Designing a minibinder for a Kineosporiaceae hemerythrin domain-containing protein

The binder covers a mostly helical surface on its target, a hemerythrin domain-containing protein from Kineosporiaceae. There, a phenylalanine and a leucine lie among threonines, glutamates and arginines.

The target sequence, possibly one domain of the protein: MTNPRGDGLRSVAEQSEEERGGPGSILSRQSRDHADLDALMRAHDAETDPDARGRVLAELAERALRHAFAEETVLFPAYRTHLPEHGEELTRHIEGDHQQVNELLEQLQDADPRSAGYDELVHRAFEVIRHDAHDEEDDLLPRLQRAASAEELRAIGAAW

The starting binder, a helical chain of 63 residues: RFYLREIVDYLRETDPELYKEFVELVNGDMDYKEFREFMKELRAVEGKGPEAAEELVKSFFSR

Structure prediction before any mutation:
């Protein structure tokens, strides 16, 4: 869905790698990481062997926890710097979601995939991960793209 | 309680070289077992101020 009321923001998901500022730009690196996380979530849900599902979940959990930490240490400071009216509140919101996802994934890593409640916790974690990725790609990253130079976007990506 | 942002903002302001080394270590070089232990240690210093967190970060470079 385009943003007809907005100032022409385009989702990072609709941009080419060149439009994102090249492969080293934070926009490109975020897009790749989000695609990797989504692929792992789909692989988990497609897997029928419970032990294999647990192994995919473990890989997903590592990638997601590292991604959240990198966001809070590298990307969110850039949001706060370049988006001073909104960056503080929006990063605080996502930080809360990160805590929820981290707690769920930490529980799931040690859980028996056959146990009651496993599927519900997975569904809850995946919903939050996908929601936050969409919010970043559809809103925060395009706003950062407009507020920062291409050189700055590449510097953020280099620190990623 | 958003202690990670306080640590990050403190390091970026007061010791940018340590901030860069911290990010490179945790996000690039630390294996997952170490990462999980580091995250537990960060949570344990919650509320003790950014100087306590800075000492924790420095301790990882002496290991």
């Amino acid at each position: 869905m385009t943003n007809p009321r907005g100032d022409g923001l385009r989702s990072v998901a609709e941009q080419s790698e060149e439009e994102r500022g090249g492969p080293g730009s934070i926009l490109s690196r975020q897009s790749r990481d989000h695609a990797d996380l989504d692929a792992l979530m789909r692989a988990h849900d497609a897997e029928t062997d419970p032990d294999a599902r647990g192994r995919v979940l473990a890989e997903l959990a590592e990638r997601a926890l590292r991604h959240a930490f990198a966001e809070e240490t590298v990307l969110f400071p850039a949001y706060r710097t370049h988006l001073p009216e909104h960056g503080e509140e929006l990063t605080r919101h996502i930080e809360g979601d990160h805590q929820q996802v981290n707690e769920l994934l930490e529980q799931l890593q040690d859980a028996d995939p056959r146990s009651a409640g496993y599927d519900e916790l997975v569904h809850r974690a995946f919903e939050v991960i996908r929601h936050d990725a969409h919010d970043e790609e559809d809103d925060l990253l395009p706003r950062l793209q407009r507020a920062a130079s291409a050189e700055e976007l590449r510097a953020i990506g280099a620190a990623w | 309680r958003f202690y990670l942002r306080e640590i990050v903002d403190y390091l970026r302001e007061t010791d940018p070289e340590l901030y860069k080394e911290f990010v490179e270590l945790v996000n690039g070089d630390m294996d997952y077992k170490e990462f999980r232990e580091f995250m537990k240690e960060l949570r344990a210093v919650e509320g003790k101020g950014p100087e306590a967190a800075e000492e924790l970060v420095k301790s990882f470079f002496s290991r």

Every structure and outcome here is computed, and none comes from a binding measurement. Each variant is built from the parent sequence, meaning the best design so far, and compared with it. Mutations are always in the binder.

1. Q: What do R5Y and M39F do? In helix 1, R5 forms salt bridges with target E88 and E95 and a hydrogen bond to T91. In helix 3, M39 touches target F69.
A: The modelled interface deteriorates sharply. F39 adds contact with target L65, but Y5 loses the arginine's polar bonds, a likely cost beside two glutamates.

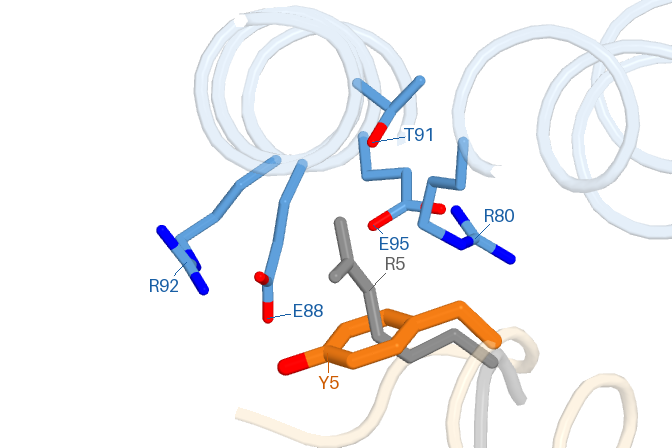
R5Y beside target R80, E88, T91 and E95, with the old side chain gray, the new one orange and target residues blue. These views use one predicted model apiece and draw its polar contacts as dashes; a bond that most other predictions lack is treated as absent in the text.

2. Q: N27, in helix 2, lies against target F69 and A70 and hydrogen-bonds to T73. How does N27T fare?
A: It is predicted to bind much worse. T27 only grazes target A70, and its shorter side chain probably cannot reach T73.

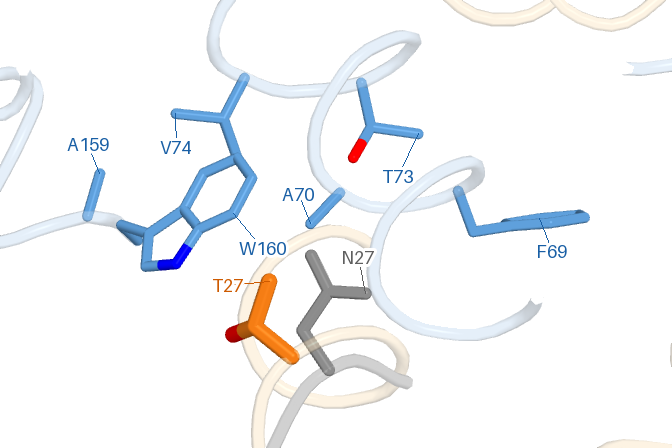
N27T beside target F69, A70 and T73.

3. Q: What about N27H, replacing the same partner of target T73 with a ring?
A: This is predicted to impair binding. H27 brushes target A70, A159 and W160 without bonding to T73, suggesting that asparagine's geometry matters as well as its polarity.

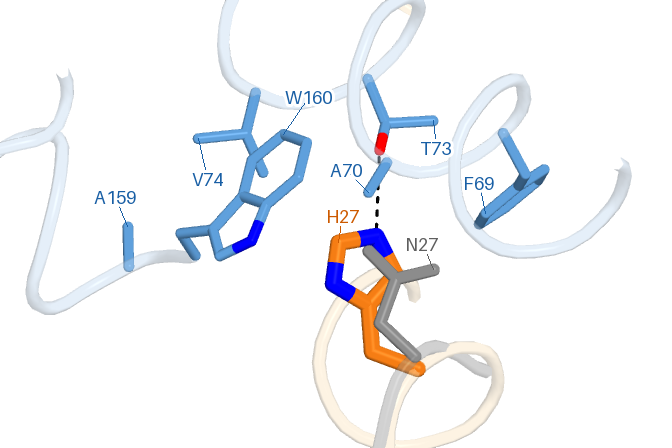
N27H beside target A70, T73, A159 and W160.

4. Q: What follows from F35W, F38L and L42T in helix 3? F35 contacts target L65, R66 and F69, while F38 touches F69 and L42 just grazes it.
A: The modelled interaction gets much weaker. W35 keeps its partners, but binder positions 22, 27, 38 and 42 lose contact with target F69. The nonpolar packing around that ring seems to loosen.

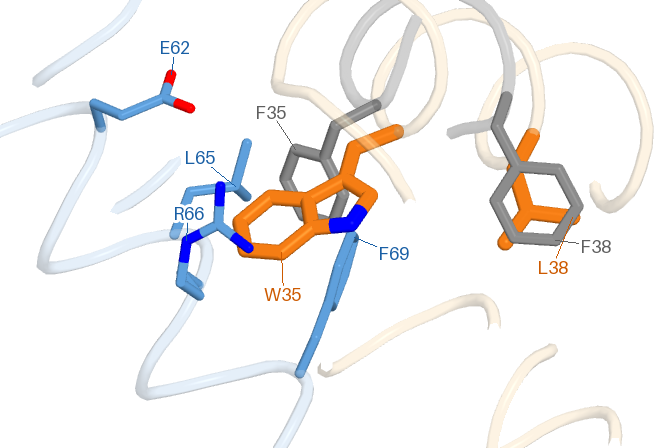
F35W and F38L beside target L65, R66 and F69.

5. Q: G28, in helix 2, has no lasting contact with the target. What does G28K change?
A: The modelled interface improves, and G28K joins the parent sequence. K28 hydrogen-bonds to the backbone of target A158, so its reach probably supplies an extra anchor. Binder D31 gains a backbone bond to target R66, and binder R36 replaces R43 in bridging to target E106.

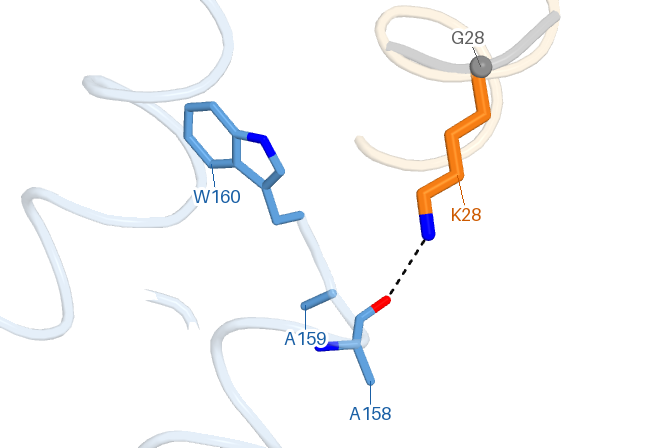
G28K beside target A158, A159 and W160.

6. Q: V57, in helix 4, also lacks a steady target partner. What happens with V57A?
A: The variant is predicted to bind worse. A57 stays off the target, and small contact shifts elsewhere offer no clear explanation.

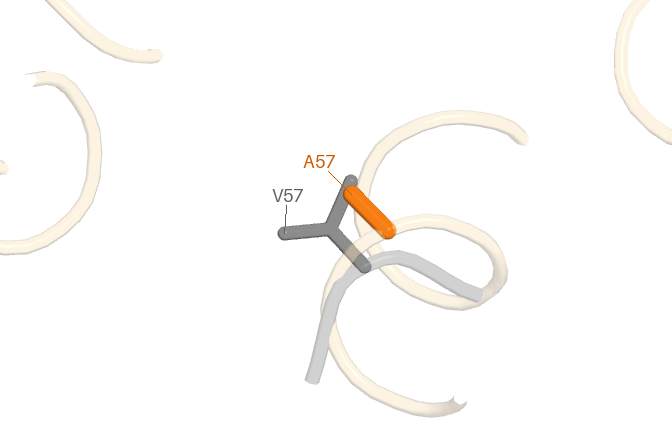
V57A, with no target residue close enough to draw.

7. Q: How do R12M, F22H and Y32A fare? R12 (helix 1) touches target P77, and F22 (helix 2) touches F69. Y32 (helix 3) rests on target E62 and L65 and hydrogen-bonds to Q109.
A: The modelled interface deteriorates greatly. M12 keeps its contact, but H22 leaves the target, A32 retains only E62, and binder R36 loses its salt bridges. Replacing two large aromatic side chains plausibly removes too much packing.

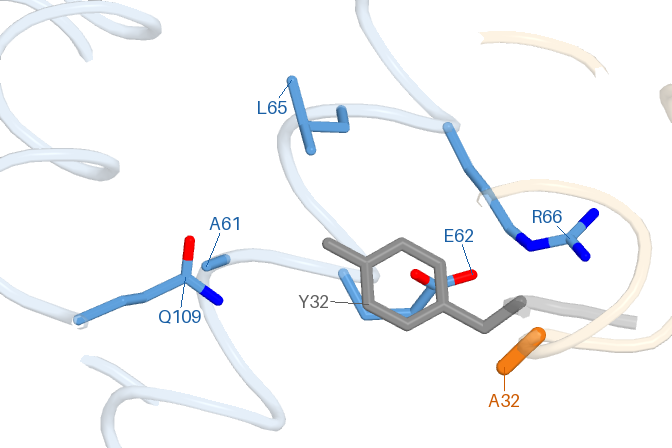
Y32A beside target E62, L65 and Q109.

8. Q: In helix 1, L4 sits against target F69, E72 and T73, and D9 forms a salt bridge with R80. What do L4F and D9G do?
A: The modelled interaction gets weaker. F4 keeps the same neighbors, but the bridge disappears. That loss may be responsible, as may glycine's tendency to destabilize helices.

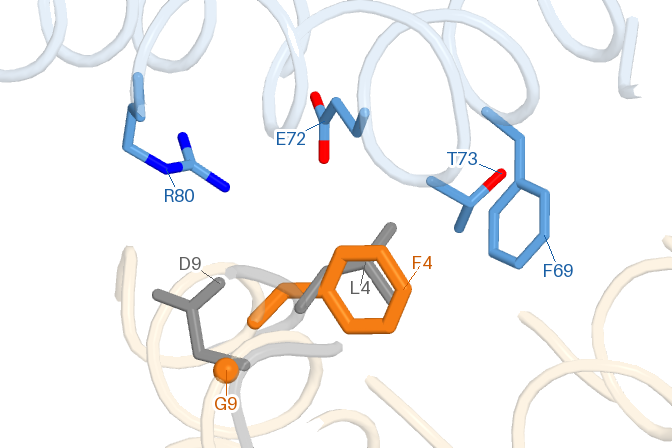
L4F and D9G beside target F69, E72, T73 and R80.

9. Q: What about F2K, D31S and Y32K? Loop residue F2 grazes target Q99, loop residue D31 bonds to R66 through its backbone, and Y32 meets E62, L65 and Q109.
A: Together they are predicted to impair binding severely. S31 preserves the backbone bond, K2 has no stable partner, and K32 touches only target E62. Lysine may be a poor substitute for tyrosine's broad ring.

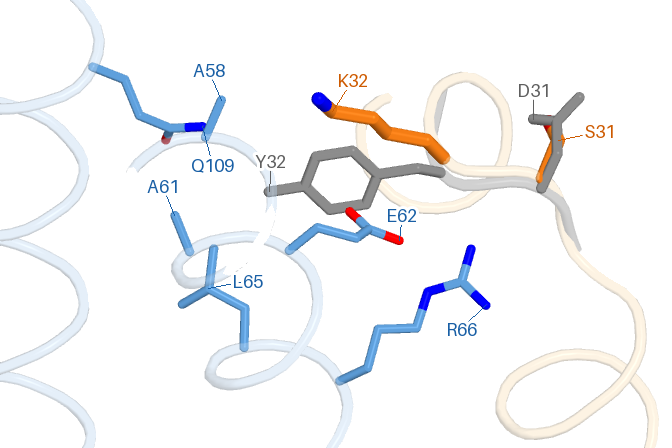
Y32K and D31S beside target E62, L65, R66 and Q109.

10. Q: N27, F35 and M39 all touch target F69, and N27 also bonds to T73. What comes of N27T, F35R and M39Q?
A: This variant is predicted to bind far worse. Its placement is too uncertain to read contacts from. N27T is costly alone in variant 2, and polar replacements around F69 may add to the damage.

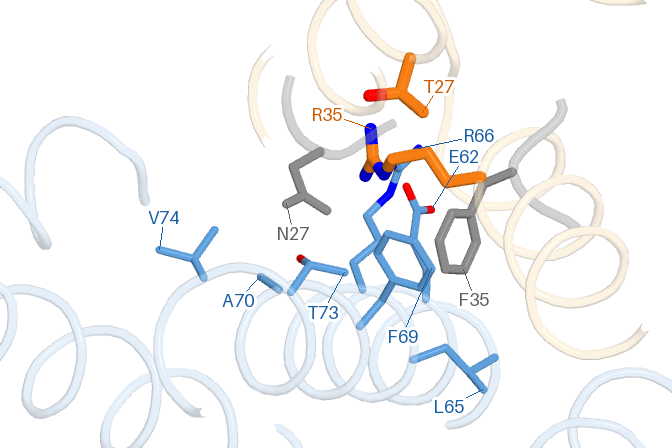
F35R and N27T laid onto the earlier design's pose, beside target L65, R66, F69 and T73.

11. Q: What is the effect of R12F and F22R, where the old residues touch target P77 and F69 respectively?
A: The modelled interface deteriorates. Neither new residue holds a target contact. As in variant 7, a more polar position 22 seems ill suited to F69.

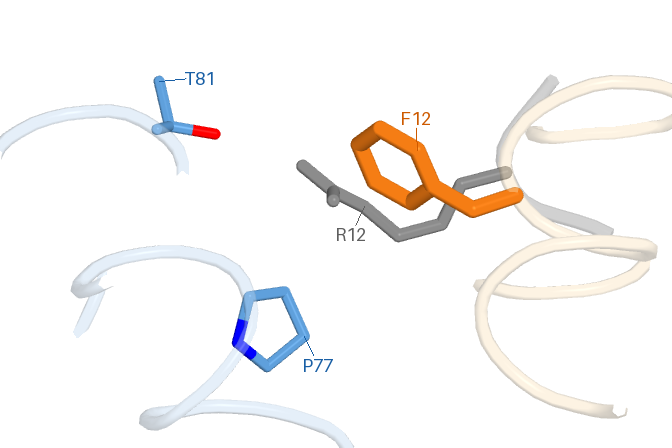
R12F beside target P77 and T81.

12. Q: V26 (helix 2) touches target F69, while R36 (helix 3) forms salt bridges with E106 and D110. How do V26L and R36F perform?
A: The modelled interaction gets far weaker. L26 keeps F69 and adds a backbone bond to target R66. F36 leans on target L65 and E106 but has no charge to pair with the acids, a likely cause.

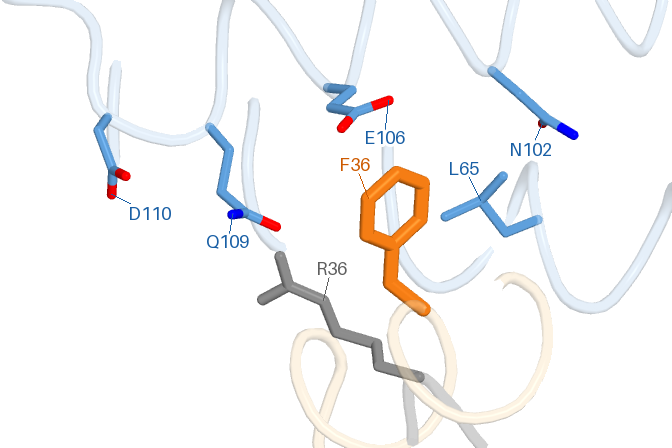
R36F beside target L65, E106 and D110.

13. Q: E41, in helix 3, has no regular target partner. What does E41Q do?
A: Predicted binding is essentially unchanged, and the parent sequence stays. Q41 also makes no steady contact, so this charge appears unimportant.

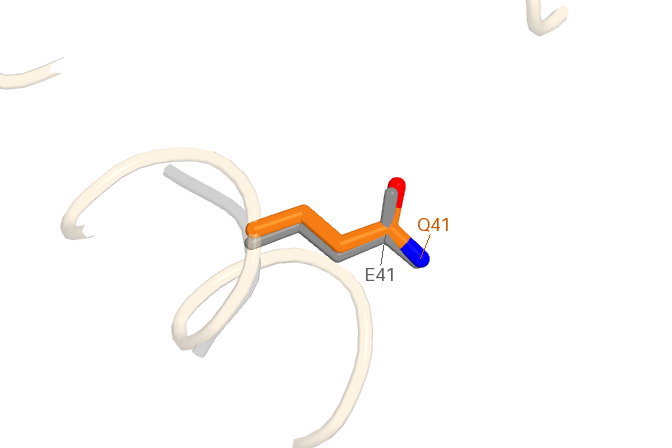
E41Q, with no target residue near enough to show.

14. Q: R5 pairs with target E88 and E95, and R36 with E106 and D110. What happens with R5H and R36F?
A: The modelled interface deteriorates markedly. H5 hydrogen-bonds to target R80, E88 and E95, F36 touches L65, and binder R43 regains its bridge to E106. These apparently cannot replace the salt bridges of the two arginines.

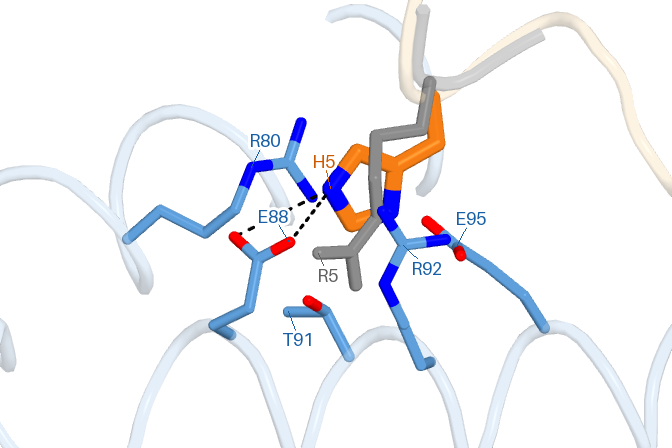
R5H beside target R80, E88, R92 and E95.

15. Q: How do R5W and R36N fare at those same two salt-bridging positions?
A: They are predicted to impair binding greatly. W5 merely rests against target E95, and N36 has no lasting contact. Lost charge pairing is again the probable reason.

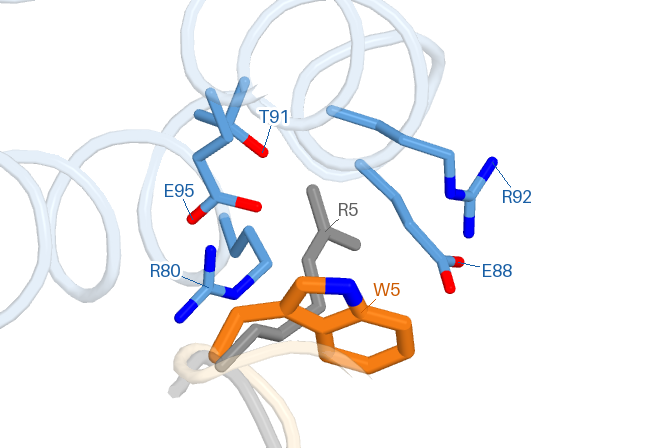
R5W beside target R80, E88 and E95.

16. Q: R1, at the binder's N-terminus, grazes target Q99, and F38 touches F69. What do R1F and F38I bring?
A: The modelled interaction gets stronger, and both mutations carry forward. F1 settles against target A68, F69, E72, H98 and N102, with its backbone hydrogen-bonded to E72 and E95. I38 leaves the target as binder L42 moves onto F69. The new ring probably fills unused surface, though neither mutation is tested alone.

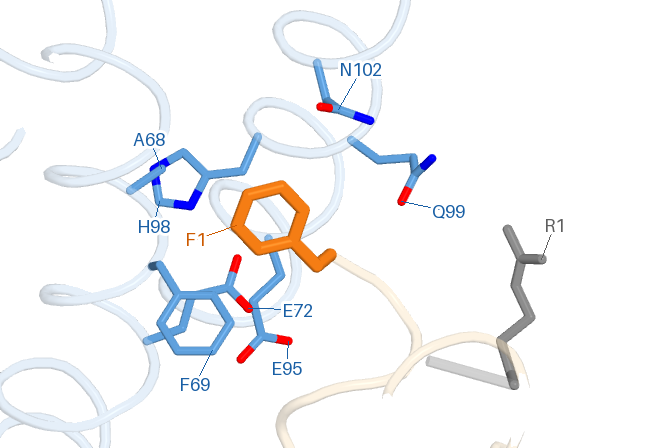
R1F, with the old binder laid onto the new pose, beside target A68, F69, E72, H98 and N102.

17. Q: F2 now touches target G96 and Q99, R12 touches P77, and G47 (helix 3) has no steady partner. What results from F2G, R12I and G47A?
A: The variant is predicted to bind better and becomes the parent sequence. G2 brushes target E72 and E95, I12 keeps P77, and A47 stays off the target. Binder F1 now also reaches target L65, perhaps helped by glycine's flexibility, but the three effects cannot be separated.

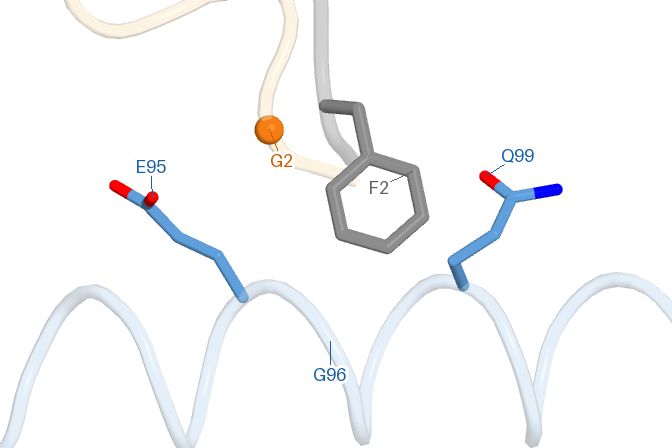
F2G beside target E95, G96 and Q99.

18. Q: What about Y3T, R5I and V23I? Loop residue Y3 has no stable contact, R5 bridges to target E88 and E95, and V23 (helix 2) touches V74.
A: The modelled interface deteriorates. T3 and I23 only skim the target. I5 lies against target F76, R80, T91 and E95 without salt bridges, and binder F1 loses target L65, A68 and F69. Either loss could explain the result.

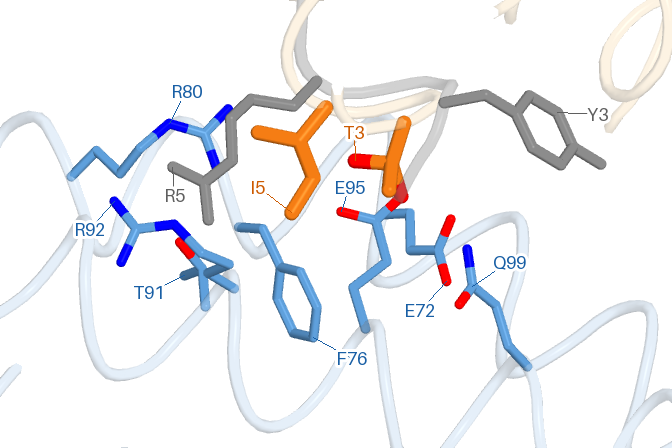
R5I and Y3T beside target F76, R80, T91 and E95.

The best design overall is variant 17, which carries R1F, F2G, R12I, G28K, F38I and G47A. It is predicted to bind far better than the start, and its interface is modelled with confidence.

Its sequence: FGYLREIVDYLIETDPELYKEFVELVNKDMDYKEFREIMKELRAVEAKGPEAAEELVKSFFSR

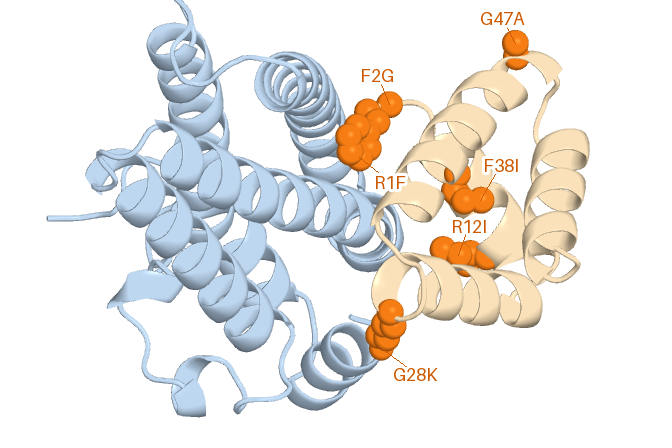
The final complex, with the target pale blue, the binder pale orange and side chains that differ from the start as orange spheres.

What does this target want from a binder? The predictions favor nonpolar side chains around target F69, supplied here by binder F1, L4, F22, V26, F35, M39 and L42, with F1 also reaching target H98 and N102. Around that core, they favor arginine at binder position 5 for target E88 and E95, arginine at 36 for E106, aspartate at 9 for R80, asparagine at 27 for T73, lysine at 28 for the A158 backbone, and tyrosine at 32 beside E62. Of these, only positions 27 and 28 are tested alone, so the other preferences are less certain.

The predictions argue against neutral replacements for binder R5 and R36, threonine or histidine at 27, polar residues at 22, and removing the ring at 32. V57A suggests caution even with side chains that make no steady contact with the target.